Biochemist: The target is a transthyretin-like family protein from the parasitic worm Strongyloides, and the sequence may be one domain of it. Target: MQSIGVRGILKCGNEPASNVHVKLIDEDRGPDSDDLLDSSYTDHDGKFQLSGHAYELTNIDVELHILHDCNNNGKTCQREWLIRIPEKYISQDREPKKFINLGTLNLEVELEQEDKECK
The binder is an antibody Fv, a heavy-chain variable domain paired with a light-chain one. Starting antibody: VH: QVQLKESGPGLVAPSQSLSITCTVSGFSLTKYDVNWVRQPPEKGLEWLGMIRSSGSTRYNSALKSRLSITKDNSKSQVFLKMNSLQTDDTARYYCAMRHRVYPAEYWGQGTLVTVSA VL: NIMMTQSPSSLAVSAGEKVTMSCKSSQSFTFNPDLEAPIAWYQQKPGQSPKLLIYWVSKRDSGVPDRFTGSGSGTDFTLTINSVQTEDLAVYYCHQSLFSSTFGGGTKLEIK

Here is the predicted structure of the unmutated complex.
């Protein structure tokens, strides 16, 4: 039993990034599909908190995915931030021992690792 | 097995355009990203840009105005185009496979491009 | 762009010796000190393509011998080869991929 907890605050420039879709993913680098560990939306202040668990024999590879439209100029495909969560924050229990606090992240920044999500 | 192979023109005159094709096998361009990296003779590695599985692109800001990266998922091919070549664009050009937050793991052998009058 | 400065530019050692090489960035790579920097190390043997050794500062790629270790934080990163083998003759490049992708200038390792 492995679990993970993540929290933070999102903004776009000087404004809170509310109603932003955040997902906690167990990544698979092979041909298999990723597993969704948790999903939520940021609140009016841009805050989010996610926690999830998995039944796997090997350590999970956790990514936080943030799907947003900050500086997206009305495009239909959303910008997707991908943030790797270090293994040391994975608990061997059903519930995470502590939440990693990412602090405040400004979505205006363009990351080399970011992608697009289209419906 | 994962393989990448670059195919380019070899010799190009200054001010002309470069086109290089990266043909891939053993993985899908709909799941993995492809980076382009070059290496001038006796010098270090320089990242040029990448195309994501989604088709979105990123470019080295110093070269962005001259670069275009595209792909054809069904042919398993990625294309690099570079305009306005100069002699200091002489280099071995590589394509390399990467996945999301991970760096490039599999590289082609590279193709040498010489820019000479 | 983030600049990556490697030192030394070259070094020569005898087989079995310990080697340490440095990579320094012009700015920090993380939003949060609890996250690992997207730092990788590549090995390029003469006439060959680059080979990934280390990613995310300290994680070895599949099949990389445990004599290769990566470490570091903030702006300072290190690749260590605990007992150099003759086949380790190569140029070693550090690489960052946070805002853009940048390679260091390389460290050439020679075996006496």
């Amino acid at each position: 039993m492995q679990s993970i907890g993540v929290r933070g605050i999102l903004k776009c420039g000087n404004e809170p990034a509310s109603n932003v879709h955040v997902k906690l993913i167990d990544e698979d680098r092979g041909p298999d599909s990723d597993d969704l560990l948790d999903s939520s939306y940021t609140d009016h202040d841009g805050k989010f908190q996610l926690s999830g668990h998995a039944y796997e024999l090997t350590n999970i590879d956790v990514e936080l995915h943030i799907l947003h439209d900050c500086n997206n100029n009305g495009k239909t495909c959303q910008r997707e931030w991908l943030i790797r969560i270090p293994e040391k924050y994975i608990s061997q229990d059903r519930e995470p021992k502590k939440f990693i606090n990412l602090g405040t992240l400004n979505l205006e920044v363009e990351l080399e690792q970011e992608d697009k999500e289209c419906k | 097995q994962v393989q990448l192979k670059e195919s380019g023109p070899g010799l190009v005159a200054p001010s002309q355009s470069l086109s290089i094709t990266c043909t891939v096998s053993g993985f899908s361009l709909t799941k993995y990203d492809v980076n382009w990296v070059r290496q001038p003779p006796e010098k270090g590695l320089e990242w040029l840009g990448m195309i994501r599985s989604s088709g979105s692109t990123r470019y080295n800001s110093a070269l962005k105005s001259r670069l275009s990266i595209t792909k054809d998922n069904s042919k398993s091919q990625v294309f690099l185009k570079m305009n306005s070549l100069q002699t200091d664009d002489t280099a071995r050009y590589y394509c390399a496979m990467r996945h999301r937050v991970y760096p490039a793991e599999y590289w082609g052998q590279g193709t040498l491009v010489t820019v000479s009058a | 762009n983030i600049m990556m400065t490697q030192s030394p530019s070259s070094l020569a050692v005898s087989a079995g010796e310990k080697v340490t090489m440095s990579c320094k960035s012009s700015q920090s790579f993380t939003f949060n000190p609890d996250l690992e920097a997207p730092i990788a190390w590549y090995q390029q043997k003469p006439g060959q393509s680059p080979k990934l050794l280390i990613y995310w500062v300290s994680k070895r790629d599949s099949g990389v011998p445990d004599r290769f270790t990566g470490s570091g934080s903030g702006t300072d990163f290190t690749l260590t080869i605990n007992s150099v083998q003759t086949e380790d003759l190569a140029v070693y490049y550090c690489h960052q991929s946070l805002f853009s992708s940048t390679f260091g200038g390389g460290t050439k390792l020679e075996i006496k």
What does the site look like?

Structural biologist: It is a surface of strands and loops with two characters. One part is acidic: target E63, E110, E112, E114 and D115, with D34 nearby. The other is greasy: I83, I85, P86, I100, L102, L105 and L111. R29, R84 and K116 add positive charge. In the starting model, the heavy chain mostly faces the acids, using R52, R98 and R100, while light-chain F31, L35 and F99 cover greasy surface. Antibody residues are numbered straight along each chain, not by an antibody scheme. Both the structures and the binding outcomes here are computed, and no experiment has tested them.

Biochemist: The starting antibody is the first reference, then. Take a double mutant: heavy-chain Y102N with light-chain Y55W. What do those tyrosines do?

Structural biologist: Heavy-chain Y102, in CDR-H3, lies against target R29. Light-chain Y55, a framework residue, only grazes the same arginine. The double mutant scores far below the reference, which stays in place. The model places neither new residue reliably, so there are no new contacts to read. Asparagine does lack the aromatic ring that tyrosine lays against R29, which may matter, but the two substitutions can't be separated.

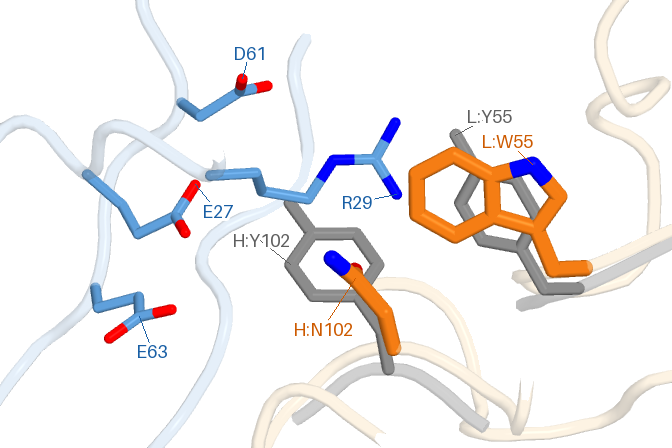
Heavy-chain Y102N and light-chain Y55W near target E27, R29, D61 and E63, with the old side chains in gray, the new ones in orange and the target's residues in blue. The close-ups each come from a single predicted structure, whose polar contacts are dashed; the text counts only contacts that most of the models share.

Biochemist: Now two heavy-chain arginines: R52G in CDR-H2 and R98E in CDR-H3.

Structural biologist: R52 hydrogen-bonds to the backbone of target Q113 and E114 and rests against Q113 and D115. R98 forms a salt bridge with target E112. With both replaced, the mutant is predicted to impair binding severely, and the reference is kept. Again the new residues have no dependable placement. The likely reason is charge: two positive side chains leave an acidic surface, and one gives way to a negative one. How much each contributes is unknown.

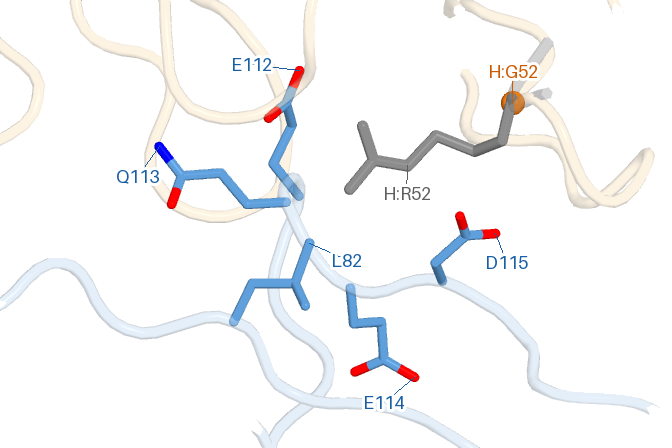
Heavy-chain R52G near target L82, E112, Q113, E114 and D115.

Biochemist: Next, a single substitution in light-chain CDR-L1, D34Y. What is the aspartate doing?

Structural biologist: D34 hydrogen-bonds to target Y89 and touches Y89 and I100. The mutant scores above the reference and replaces it, so Y34 is carried forward. The tyrosine leaves Y89 and lies against target I83 and L111. Its neighbors shift too: P33 now meets W81 and L111, and L35 reaches I85. A few contacts go, including a hydrogen bond from the S97 backbone to Q113. The broader greasy contact probably helps, since tyrosine offers an aromatic surface that aspartate lacks.

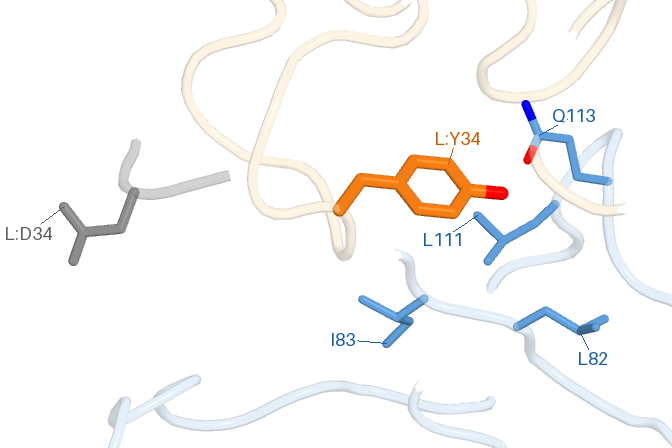
Light-chain D34Y near target L82, I83, L111 and Q113.

Biochemist: With Y34 in the reference, consider two changes in light-chain CDR-L3, S97G and F99Y.

Structural biologist: S97 sits against target E112 and hydrogen-bonds to Q113, while F99 covers V109. Together the substitutions score far below the reference, which doesn't change. G97 has only faint contact with E112 and Q113. Y99 still covers V109 and adds L111, so lost contact at position 99 isn't the explanation. Glycine has no side chain to hold the serine's contacts, which may contribute. Elsewhere, P33 loses W81 and Y34 loses I83.

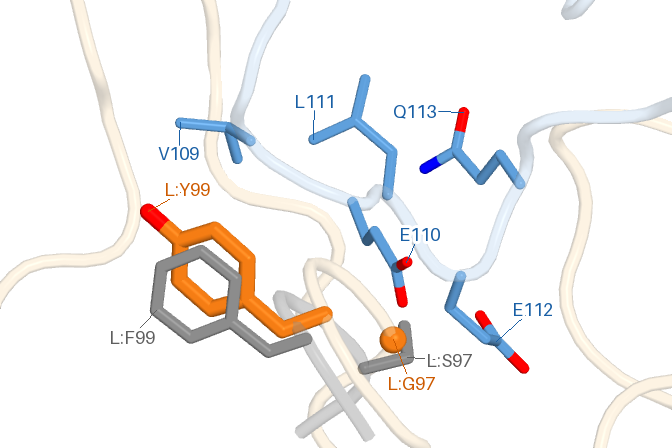
Light-chain S97G and F99Y near target V109, E110, L111, E112 and Q113.

Biochemist: What about pairing heavy-chain V101I with light-chain Y34L? Both new residues are greasy.

Structural biologist: V101, in CDR-H3, lies against target E63, L82 and R84, and Y34 against I83 and L111. This mutant scores below the reference, so neither substitution is kept. I101 holds all the valine's contacts and adds Q113. L34, however, loses the contacts with I83 and L111, leaving a hydrogen bond from its own backbone to Y89. The P33 contacts with W81 and L111 disappear as well. Losing the aromatic ring at position 34 is a plausible cause, though the isoleucine isn't cleared.

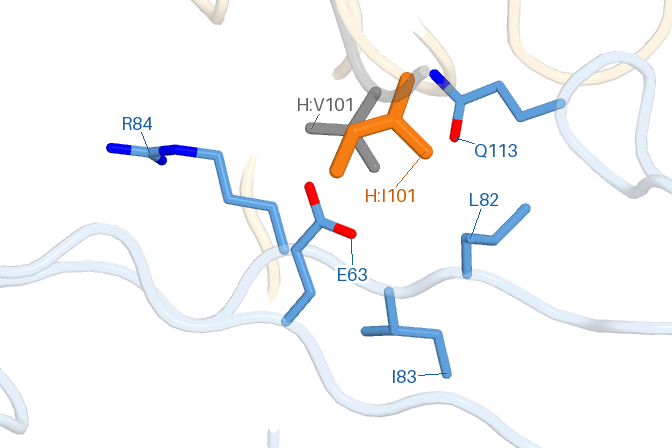
Heavy-chain V101I near target E63, L82, I83, R84 and Q113.

Biochemist: And heavy-chain V101T, combined with light-chain Y34D, which restores the original aspartate?

Structural biologist: The residues being replaced have the contacts just described. The pair is predicted to impair binding, and the reference stands. T101 gains a hydrogen bond to target E63 and touches L82, R84 and Q113. D34 returns to Y89 and I100, and the P33 and L35 contacts that came with Y34 are lost. That fits the advantage of tyrosine over aspartate seen earlier. The threonine's own effect remains open.

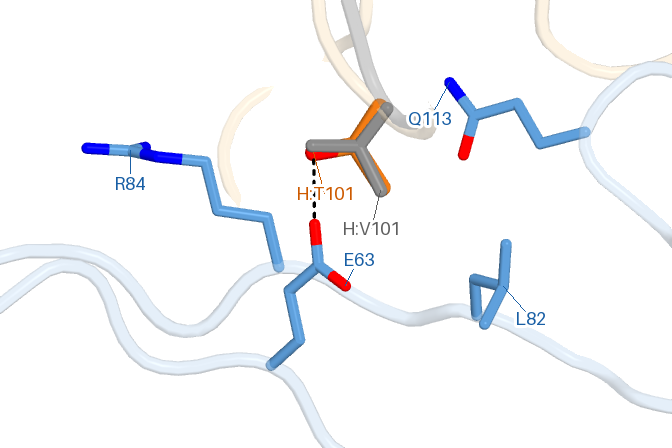
Heavy-chain V101T near target E63, L82, R84 and Q113.

Biochemist: Light-chain L35I looks like a very small change: same size, same greasiness.

Structural biologist: L35 is well buried in the greasy patch, touching target I85, P86, Y89, I100 and L102. Even so, the mutant scores far below the reference, and L35 stays. I35 contacts only I83. P33 and Y34 also lose greasy contacts, while heavy-chain R52 gains a salt bridge with D115. Since size and polarity barely change, the inference is that side-chain shape matters here: isoleucine branches differently and seems not to fill the same space.

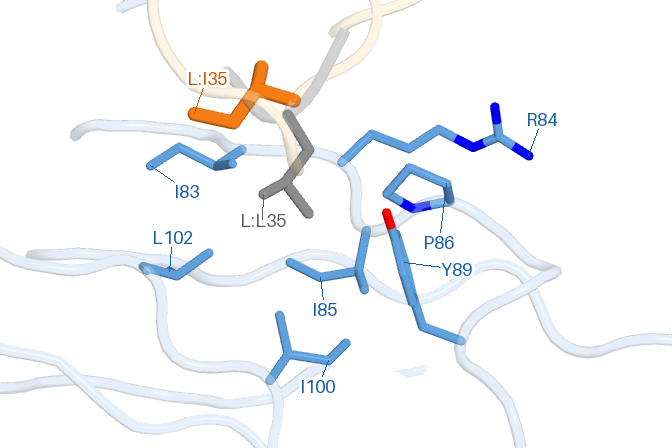
Light-chain L35I near target I83, R84, I85, P86, Y89, I100 and L102.

Biochemist: Back to heavy-chain CDR-H2, with S53N and S54M together.

Structural biologist: S53 makes only slight contact with target D115, whereas S54 hydrogen-bonds to it. The double mutant scores far below the reference, so both serines remain. In its model, N53 hydrogen-bonds to the backbone of target S39, and M54 lies against L36, L37 and D38, a different part of the target. K31, Y32 and H99 each lose contacts in the D28–D32 stretch. Methionine can't replace the serine's hydrogen bond to D115, which may be part of the problem, but the asparagine could share the blame.

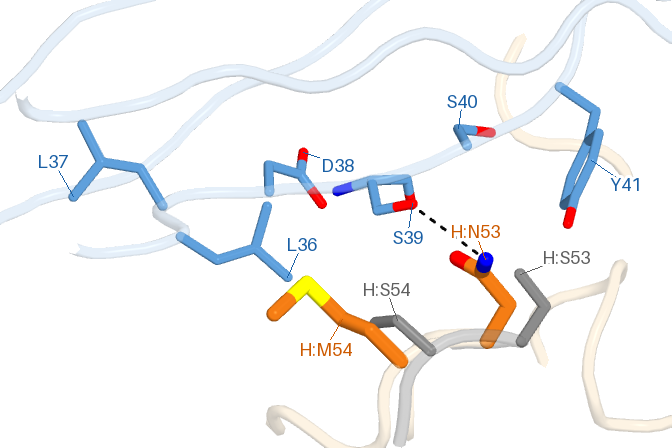
Heavy-chain S53N and S54M near target L36, L37, D38, S39, S40 and Y41.

Biochemist: Now the light chain again: N32S in CDR-L1 with F99L in CDR-L3.

Structural biologist: N32 has no lasting contact with the target in the current reference, and F99 covers V109. This pair scores above the reference, so S32 and L99 are both carried forward. The contacts don't explain why. S32 also lacks a lasting contact, and L99 makes only light contact with V109, E110 and E112, less than the phenylalanine did. Credit can't be divided between the two.

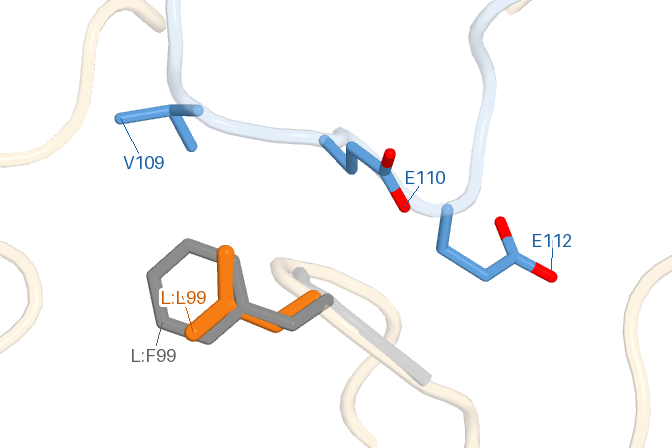
Light-chain F99L near target V109, E110 and E112.

Biochemist: Heavy-chain S53 comes up again, this time alone, as S53A.

Structural biologist: Here the serine merely grazes target D115. The mutant scores level with the reference, which is retained. A53 grazes D115 in the same way. With so little contact to begin with, the serine's hydroxyl seems to count for little in this setting.

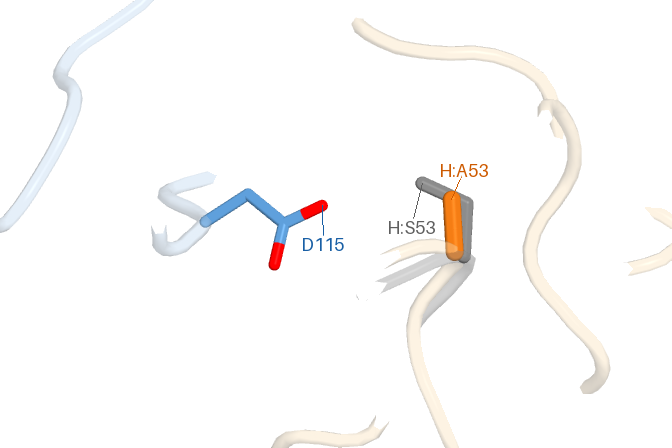
Heavy-chain S53A near target D115.

Biochemist: Suppose heavy-chain S54N is combined with Y102W. The tryptophan keeps an aromatic ring at 102.

Structural biologist: S54 hydrogen-bonds to target D115, and Y102 has light contact with E27, R29 and D61. The mutant scores far below the reference, and neither change is kept. N54 no longer reaches D115 and only brushes K116, while W102 has no lasting contact at all. R100 does gain a salt bridge with E27, but H99 loses its hydrogen bond to that residue. The lost polar contact with D115 may matter, and the larger ring at 102 may not fit, but the pair doesn't show which weighs more.

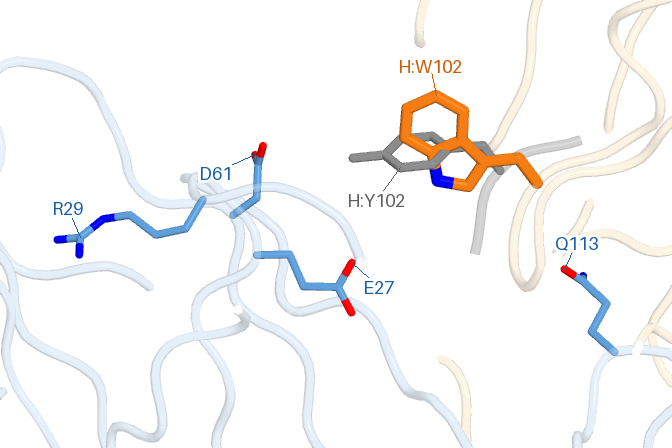
Heavy-chain Y102W near target E27, R29, D61 and Q113.

Biochemist: Next is heavy-chain D33W, in CDR-H1, along with another appearance of V101T.

Structural biologist: D33 has no lasting target contact, and V101 lies against E63, L82 and R84. The double mutant is predicted to improve binding and becomes the reference, so W33 and T101 are carried forward. W33 touches target L82, Q113 and D115 and hydrogen-bonds to D115. T101 hydrogen-bonds to E63 and still touches E63 and L82. R52 also shifts to the backbone of L111 and E112. A likely reason is that a negative side chain leaves an acidic neighborhood and a large aromatic one adds contact. Still, threonine may contribute, even though its earlier pairing with Y34D scores below its own reference.

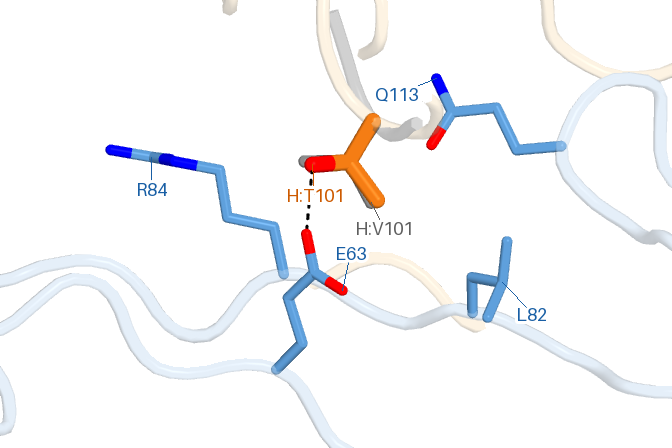
Heavy-chain V101T near target E63, L82, R84 and Q113.

Biochemist: Light-chain W56E, in CDR-L2, trades a large aromatic residue for an acid. What does W56 touch?

Structural biologist: It lies against target R84 and Q113. The mutant scores about the same as the reference, so W56 stays. E56 forms a salt bridge with R84, and light-chain E36 gives up its own salt bridge there for one with K88. One favorable contact with the arginine seems to stand in for another.

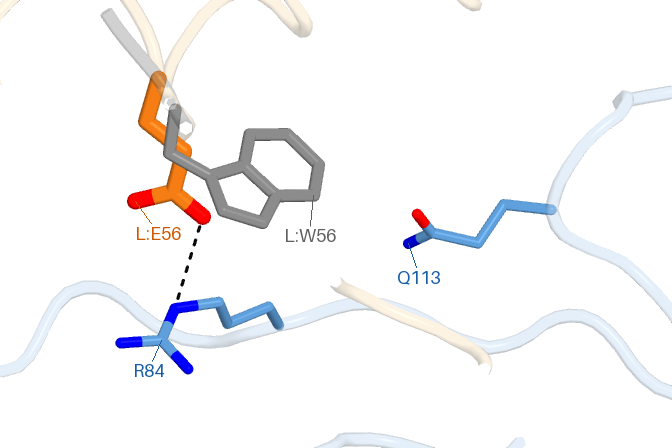
Light-chain W56E near target R84 and Q113.

Biochemist: And heavy-chain S53P with R58S?

Structural biologist: In this reference S53 hydrogen-bonds to target D115, and R58 forms a salt bridge with E110. The pair scores below the reference, which is unchanged. P53 only skims D115, and S58 finds no lasting contact. W33 loses its hydrogen bond to D115, and R52 loses contacts with L111 and E114. Removing a positive charge that faces E110 is a reasonable suspect, but the proline changes at the same time.

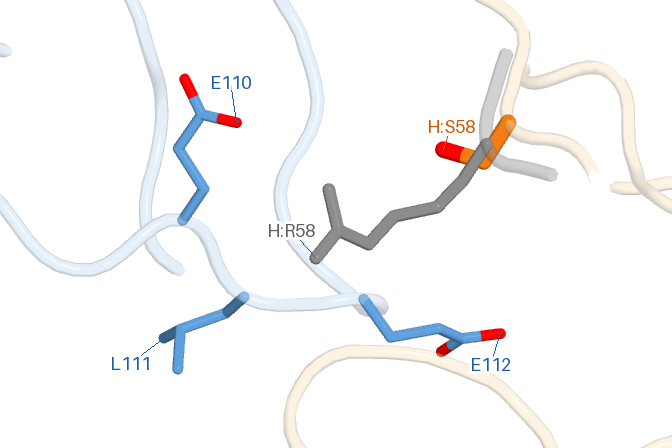
Heavy-chain R58S near target E110, L111 and E112.

Biochemist: Light-chain position 34 once more, now as Y34E alone.

Structural biologist: Y34 lies against target I83, L111 and Q113. The mutant is predicted to bind about as well as the reference, which is kept. E34 hydrogen-bonds to Y89 and touches Y89 and I100, much as the original aspartate did. P33 and L35 lose greasy contacts, but F31 gains L105 and L111, and S32 hydrogen-bonds to the backbone of L102. These gains may offset the losses, so tyrosine isn't the only workable choice here.

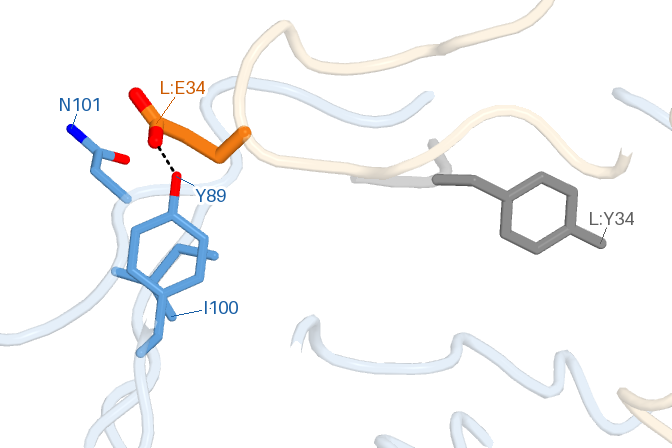
Light-chain Y34E near target Y89, I100 and N101.

Biochemist: Which design ends up best overall?

Structural biologist: The mutant that brings in heavy-chain D33W and V101T. It also carries light-chain N32S, D34Y and F99L, and it scores far above the starting antibody. Best design: VH: QVQLKESGPGLVAPSQSLSITCTVSGFSLTKYWVNWVRQPPEKGLEWLGMIRSSGSTRYNSALKSRLSITKDNSKSQVFLKMNSLQTDDTARYYCAMRHRTYPAEYWGQGTLVTVSA VL: NIMMTQSPSSLAVSAGEKVTMSCKSSQSFTFSPYLEAPIAWYQQKPGQSPKLLIYWVSKRDSGVPDRFTGSGSGTDFTLTINSVQTEDLAVYYCHQSLLSSTFGGGTKLEIK

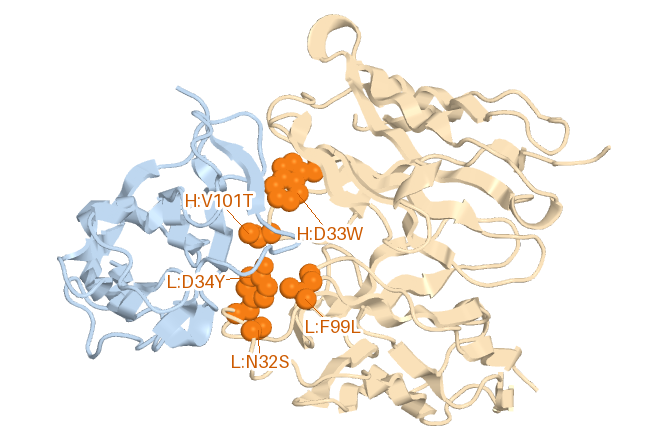
The whole complex of the final design, with the target in pale blue, the binder in pale orange and the side chains that differ from the start shown as orange spheres.

Biochemist: So what does this target want from a binder?

Structural biologist: The predictions favor positive charge against the acidic surface. Heavy-chain R52, R58, R98 and R100 all face it, and the mutants that remove R52 and R98 together, or R58 alongside S53P, score lower. At heavy-chain 33, a large aromatic that can also hydrogen-bond looks better than an acid, though W33 is tested only with T101. Position 101 accepts valine or threonine.

The small serine at heavy-chain 54 is worth keeping for its hydrogen bond to D115, and so is Y102 beside R29. Every replacement at either position scores far lower, though always with a second change. Position 53 tolerates alanine, while asparagine and proline appear only in pairs that score lower.

On the light chain, L35 belongs in the greasy patch, and even isoleucine is a poor substitute. Position 34 favors tyrosine over aspartate, with glutamate about equal to tyrosine. Position 56 takes tryptophan or glutamate, since either can engage R84. S97 is best left alone, and leucine at 99 looks acceptable, though it is tested only with S32.

The things to avoid are acids facing the target's acids, loss of the arginines, and reshaping side chains that already fit snugly.